Client: The target is an anti-sigma factor antagonist from Amycolatopsis: MIEGPPARVNFALELTSTGAATVLKAIGEIDASVSGELRDRLAAAIEAGAPVLADLSEVTFCDSTGLTALIHAHRAAVAAGTRFVLVTKQRAVLRPISLLGLAEILEIHPDVEAARTALG

The starting antibody Fv is: VH: QVQLVQSGAEVKKPGSSVKVSCKASGGSFGEYYISWVRQAPGQGLEWMGGILPLVDRKNYAQKFQGRVTITADESTSTAYMELSSLRSEDTAVYYCARQPLLPSYDDEDNDVWGQGTLVTVSS VL: AIRMTQSPSSVSASVGDRVTITCRASQGDYELVAWYQQKPGRAPKLLISTLSPHVSGVPSRFSGGGSGRGFTLTISSLQLEDFATYYCQQGSFKNSTFGQGTKVEIK

Predicted starting complex, target first:
Amino acid sequence: MIEGPPARVNFALELTSTGAATVLKAIGEIDASVSGELRDRLAAAIEAGAPVLADLSEVTFCDSTGLTALIHAHRAAVAAGTRFVLVTKQRAVLRPISLLGLAEILEIHPDVEAARTALG
Amino acid sequence: QVQLVQSGAEVKKPGSSVKVSCKASGGSFGEYYISWVRQAPGQGLEWMGGILPLVDRKNYAQKFQGRVTITADESTSTAYMELSSLRSEDTAVYYCARQPLLPSYDDEDNDVWGQGTLVTVSS
Amino acid sequence: AIRMTQSPSSVSASVGDRVTITCRASQGDYELVAWYQQKPGRAPKLLISTLSPHVSGVPSRFSGGGSGRGFTLTISSLQLEDFATYYCQQGSFKNSTFGQGTKVEIK
């Protein structure tokens, strides 16, 4: 028997802008059911060429598939010459990044205003 | 399912180097942590280092810093561990392991270990 | 360097016994701890990880506990296939350490 796809009741993804940057805001829990969409949306934003801000400030859970999506976005941004930054204070995101040694690779800011300042 | 197949056993002289390969088949490679762990005869497990191939991020245990080099080739799904300036106490079985980054809801996110490669260092 | 000390070094037990193995870090407060089983001539096998709450194929008699610097692996009712050596591991990609091992032997 094939189980149906996981419900997405606790996840939302919003696209906006701030200055010259594209903002992709994720809300809720990032797992395998949504991480493909997140990766695709980040890749499209990065390909468009403007700086990209992944606003994870309202993300309360992020598994391996979510982190993998962020790593792919970083790799794509480096290849495209595009700035890619994260916004979060959430321990659910920051702690695994620190434990895996990814804090030296992923540029992380505590809020959108700090990220905007860093982007210039 | 993913399998890790390591290169064959080697006999080496003190002062030489050995390079052990670890090829992944049947699954993803670059998005997983590839760790190297050794086990001397009758001894416990000893972590040597690892690599996240997708971003070429590597770390080494302090004990092996300067003697170990870990690399990966995504095009062949193969990781390598090279240990130089070999001594008799480097005689061990060397394992590679593919490890998930974080807890996942996927049942398929278990560790996968290679079969081990015996390296014997003798004069 | 961080040292992980397992207790006991070995235990002699019978089928059906409850076995508890402890692992203590010399310093730090760890959230990433794993337990491995290894049988002679074979690669280790992951049993429990704080990063992988669902380890497929591991019997429910294996459970983990503890926090800070002290961690436990419990086998609630030992079976014949459980006679093996067990290792704890703390660490992340940047820094990882195994305990020295605990051999569980048939009495």

What is the site like?

Consultant: It is a largely hydrophobic patch of helices and loops, bordered by polar and charged residues. Every structure and outcome here comes from computation, not measurement. HC and LC mark the binder's heavy and light chains, each numbered sequentially.

Client: Is changing HC leucine 54 to tyrosine a help, a hindrance, or neither?

Consultant: A predicted hindrance. In CDR-H2, the leucine rests against target Ile71, His72 and Arg75. With tyrosine, no reliable binding arrangement emerges, perhaps because the ring fits poorly there. The starting design remains the baseline.

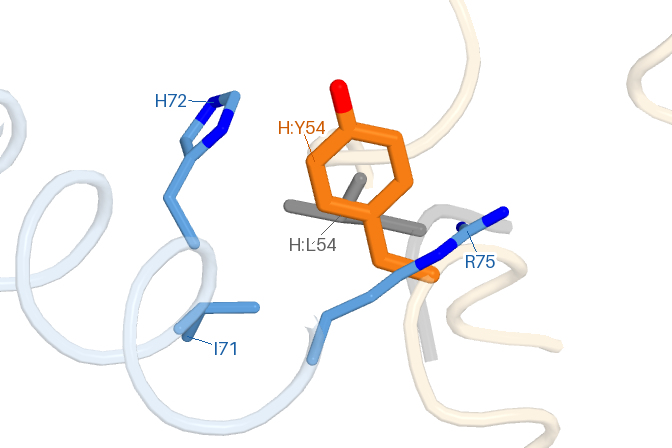
HC leucine 54 to tyrosine, with the old side chain gray, the new one orange, and target Ile71, His72 and Arg75 blue. Dashes in these pictures mark polar contacts in a single prediction; the text counts only contacts that most of the models share.

Client: Does HC leucine 101 to alanine weaken the interaction?

Consultant: Yes, the predicted interaction weakens greatly. This CDR-H3 leucine meets target Leu100, and alanine is probably too short to preserve that hydrophobic contact. The binder's placement becomes uncertain, so leucine stays.

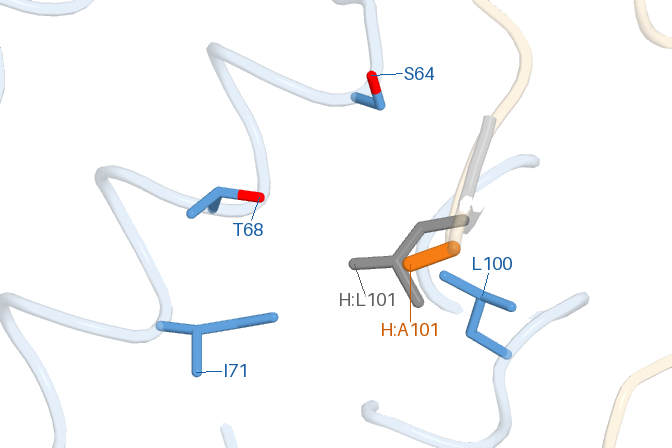
HC leucine 101 to alanine, near target Ser64, Thr68, Ile71 and Leu100.

Client: Verdict on HC serine 104 to aspartate with LC phenylalanine 93 to proline?

Consultant: Beneficial, as modelled. The CDR-H3 serine only grazes target Asp63, Ser64 and Thr65, whereas aspartate, a good acceptor, hydrogen-bonds to both backbone and side chain of Ser64. In CDR-L3, proline keeps phenylalanine's contact with target Leu100. The new bonds may explain the gain, but neither change is tested alone. Both enter the baseline.

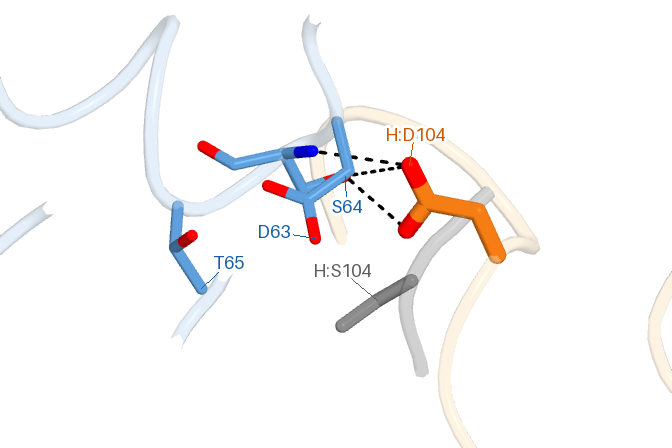
HC serine 104 to aspartate, beside target Asp63, Ser64 and Thr65.

Client: Identify the impact of HC leucine 54 to tryptophan with HC leucine 102 to phenylalanine.

Consultant: Predicted binding strength falls sharply. In the baseline, HC Leu102 of CDR-H3 nestles against target Asp63, Leu67 and Leu100, its backbone hydrogen-bonded to Ser64. Aromatic rings could crowd either that spot or HC Leu54's place by target Ile71, though no trustworthy complex shows which. Neither is kept.

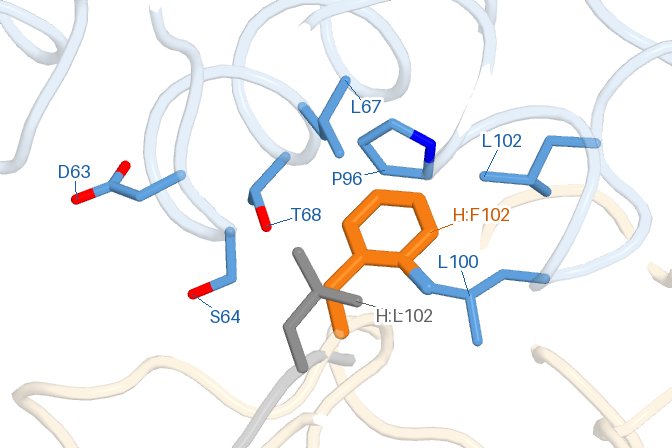
HC leucine 102 to phenylalanine, among target Asp63, Ser64, Leu67 and Leu100.

Client: Would HC leucine 54 to asparagine with HC aspartate 104 to glutamine help, hinder, or neither?

Consultant: It is predicted to hinder severely, leaving the binder's position unresolved. Asparagine offers target Ile71 less hydrophobic surface, while the longer, neutral glutamine may miss aspartate's bonds to target Ser64. Either could be responsible, and both are dropped.

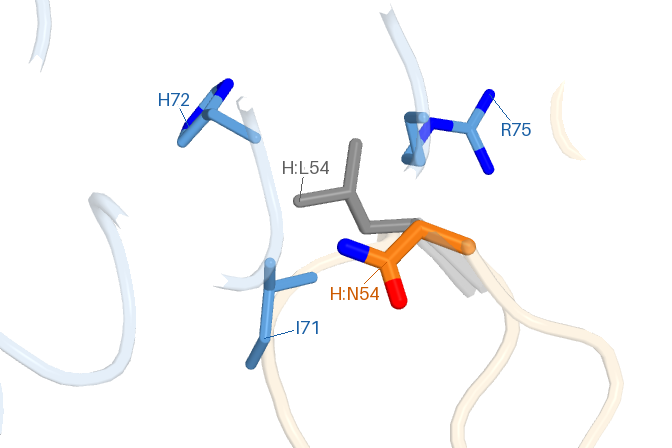
HC leucine 54 to asparagine, facing target Ile71, His72 and Arg75.

Client: Does HC leucine 52 to tyrosine with HC arginine 57 to tyrosine weaken the interaction?

Consultant: Yes, the modelled interaction weakens. In CDR-H2, HC Tyr52 presses against target Ile71 and Leu102, which leucine only brushes. HC Tyr57 keeps arginine's contact with target Ile105 and hydrogen-bonds to Glu104 and the Gly101 backbone. However, the salt bridge to target Glu104 disappears, as does HC Leu102's backbone bond to target Ser64. Those losses may outweigh the additions. The baseline stands.

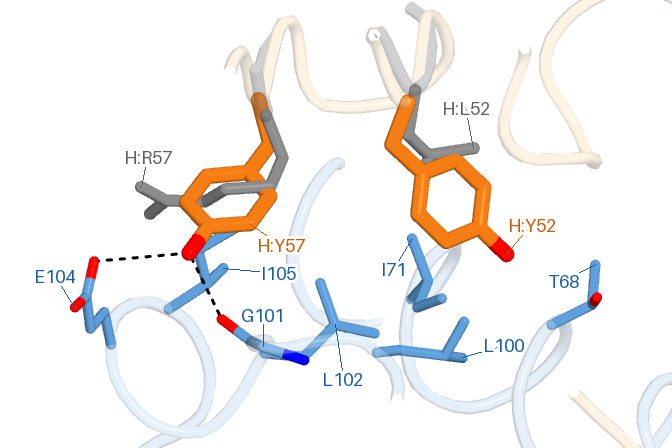
HC leucine 52 and arginine 57, each to tyrosine, with target Ile71, Gly101, Leu102, Glu104 and Ile105.

Client: Verdict on HC leucine 102 to lysine?

Consultant: Detrimental, by prediction. Lysine lies against target Ser64 and keeps the backbone bond, but gives up leucine's packing with target Asp63, Leu67 and Leu100. Its charge probably suits that partly oily spot poorly. LC Lys94 gains a salt bridge to target Glu104, yet HC Val55 loses target Ile71 and HC Asp104 loses a bond to target Ser64. Leucine stays.

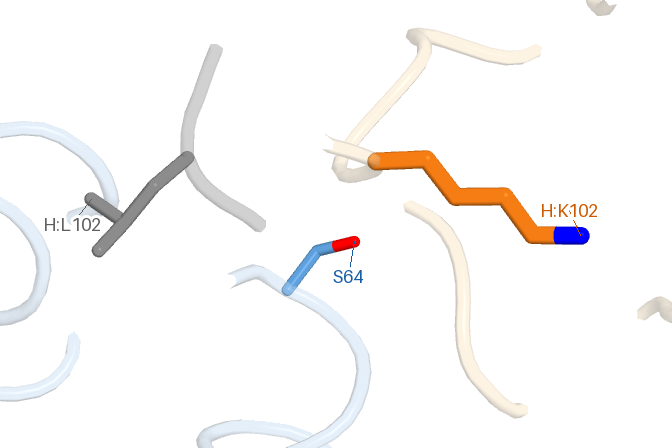
HC leucine 102 to lysine by target Ser64, with the old binder overlaid on the new pose.

Client: Identify the impact of HC leucine 52 to histidine with HC aspartate 104 to tyrosine.

Consultant: Computed binding strength drops steeply, with no dependable pose. Histidine brings polarity near target Ile71 and Leu102, and bulky tyrosine probably cannot reproduce aspartate's bonds to target Ser64. Their effects cannot be separated, and neither carries forward.

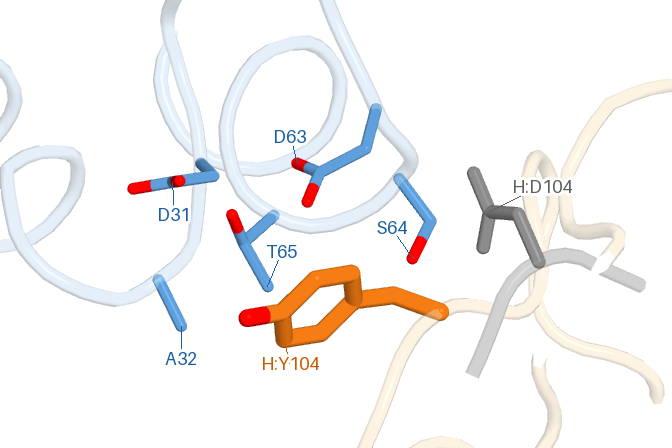
HC aspartate 104 to tyrosine, near target Asp31, Ala32, Asp63, Ser64 and Thr65.

Client: HC valine 55 to asparagine with LC glutamate 31 to tyrosine: a help, a hindrance, or neither?

Consultant: A major predicted hindrance. The CDR-H2 valine sits against target Ile71 and Ile105, and the CDR-L1 glutamate pairs with target Arg95. The new contacts are uncertain, but giving up hydrophobic surface and a complementary charge could both cost. The baseline is unchanged.

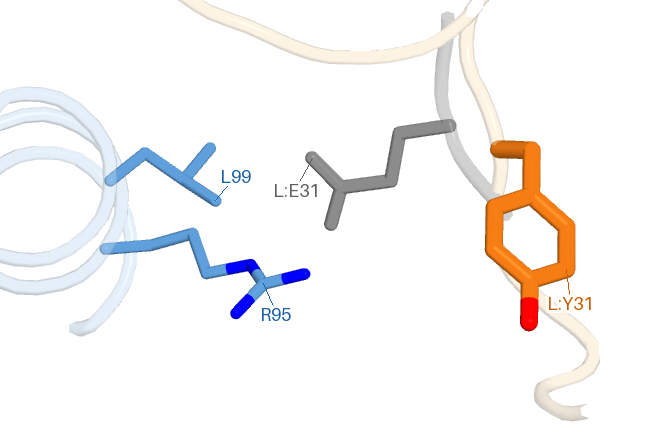
LC glutamate 31 to tyrosine, overlaid on the earlier design's pose near target Arg95 and Leu99.

Client: Does HC leucine 52 to methionine with HC leucine 102 to methionine weaken the interaction?

Consultant: Yes, the predicted interaction is far weaker, and no clear binding mode appears. Methionine is hydrophobic but unbranched and flexible, so it may fit less snugly by target Leu67 and Leu100, or near target Ile71. Either change could be at fault, and both leucines stay.

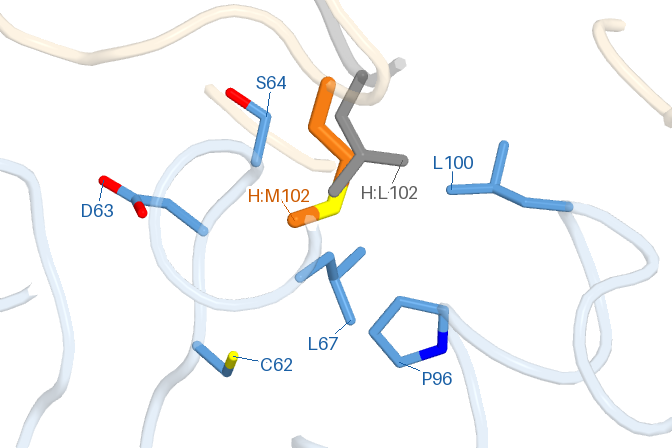
HC leucine 102 to methionine, near target Asp63, Ser64, Leu67, Pro96 and Leu100.

Client: Verdict on LC glutamate 31 to aspartate?

Consultant: Beneficial, by prediction. Both acids form a salt bridge with target Arg95, so the contacts don't explain the gain. The shorter side chain may simply be easier to hold in place. Aspartate joins the baseline.

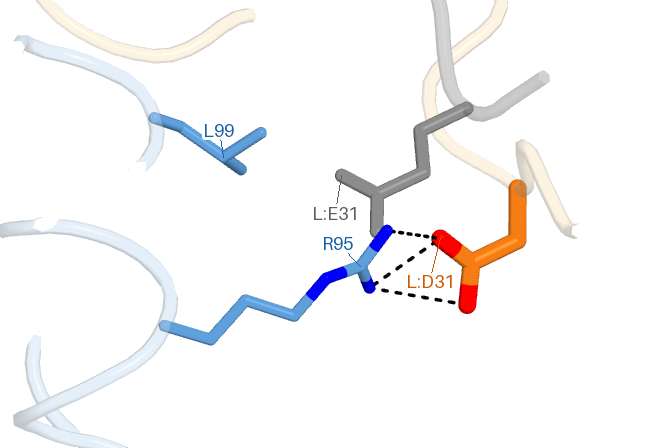
LC glutamate 31 to aspartate, beside target Arg95 and Leu99.

Client: Identify the impact of HC glutamate 31 to aspartate with HC leucine 102 to threonine.

Consultant: Modelled binding strength decreases greatly, leaving the complex ill-defined. The CDR-H1 glutamate pairs with target Arg39, lies against Thr68 and hydrogen-bonds to His72, and aspartate may fall short of them. Smaller, polar threonine may not replace leucine against target Asp63, Leu67 and Pro96. The loss could come from either, and neither is kept.

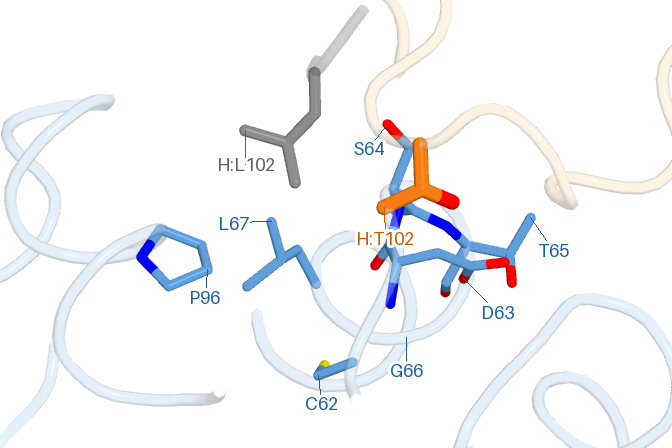
HC leucine 102 to threonine, overlaid on the earlier design's pose near target Asp63, Ser64, Leu67 and Pro96.

Client: Is HC proline 103 to leucine a help, a hindrance, or neither?

Consultant: A predicted help. This CDR-H3 proline makes no consistent target contact, and leucine only skims target Ser64. Elsewhere, LC Asp31 gains a salt bridge to target Arg91, so the benefit may be indirect, perhaps from a freer loop. Leucine enters the baseline.

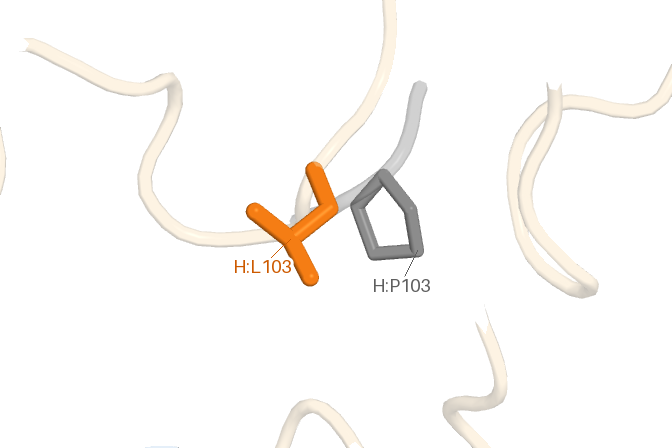
HC proline 103 to leucine, with no target residue close enough to draw.

Client: Does HC glycine 30 to isoleucine with HC aspartate 106 to proline weaken the interaction?

Consultant: No, the predicted interaction tightens. In CDR-H1, isoleucine just reaches target Arg75, whereas glycine has no lasting contact. Neither residue at HC 106 engages the target steadily, but neighbouring HC Tyr105 now rests on target Ala32 and hydrogen-bonds to its backbone and to target Asp63. Proline may reshape CDR-H3, though neither change is tested alone. Both are kept.

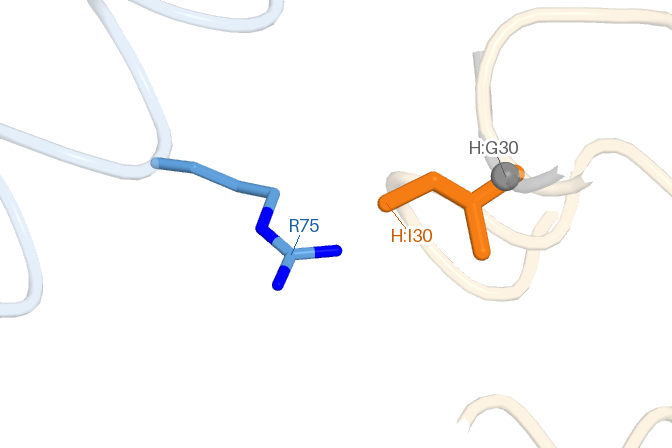
HC glycine 30 to isoleucine, near target Arg75.

Client: Which design is best overall?

Consultant: That last one, predicted to bind far better than the start, with a confidently modelled interface. It carries HC Ile30, Leu103, Asp104 and Pro106, plus LC Asp31 and Pro93: VH: QVQLVQSGAEVKKPGSSVKVSCKASGGSFIEYYISWVRQAPGQGLEWMGGILPLVDRKNYAQKFQGRVTITADESTSTAYMELSSLRSEDTAVYYCARQPLLLDYPDEDNDVWGQGTLVTVSS VL: AIRMTQSPSSVSASVGDRVTITCRASQGDYDLVAWYQQKPGRAPKLLISTLSPHVSGVPSRFSGGGSGRGFTLTISSLQLEDFATYYCQQGSPKNSTFGQGTKVEIK

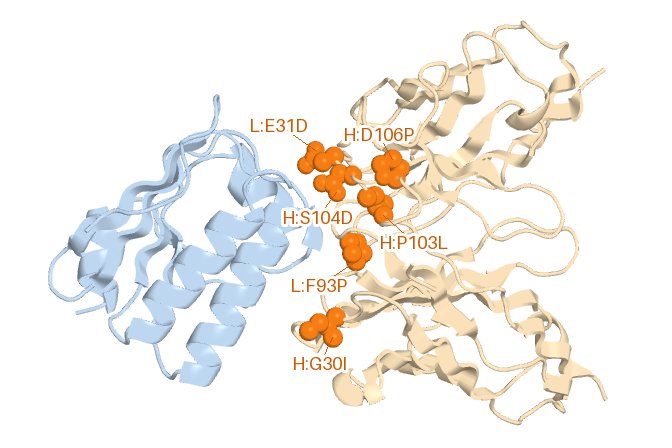
The final complex, with the target pale blue, the binder pale orange, and side chains that differ from the start as orange spheres.

Client: What does this target want from a binder?

Consultant: The predictions favor branched hydrophobic side chains at the centre: HC Leu101 on target Leu100, HC Leu102 on target Leu67, Pro96 and Leu100, and HC Leu54 and Val55 on target Ile71. Alongside, they favor hydrogen bonds from HC Asp104 to target Ser64 and from HC Tyr105 to target Ala32 and Asp63. Around the rim, charges pair up: HC Glu31 with target Arg39, HC Arg57 with target Glu104, HC Glu74 with target Arg75, and LC Asp31 with target Arg95.

They argue against making the central residues smaller, aromatic or polar, replacing HC Asp104 with something larger and neutral, or removing rim charges, although much of that evidence comes from paired changes.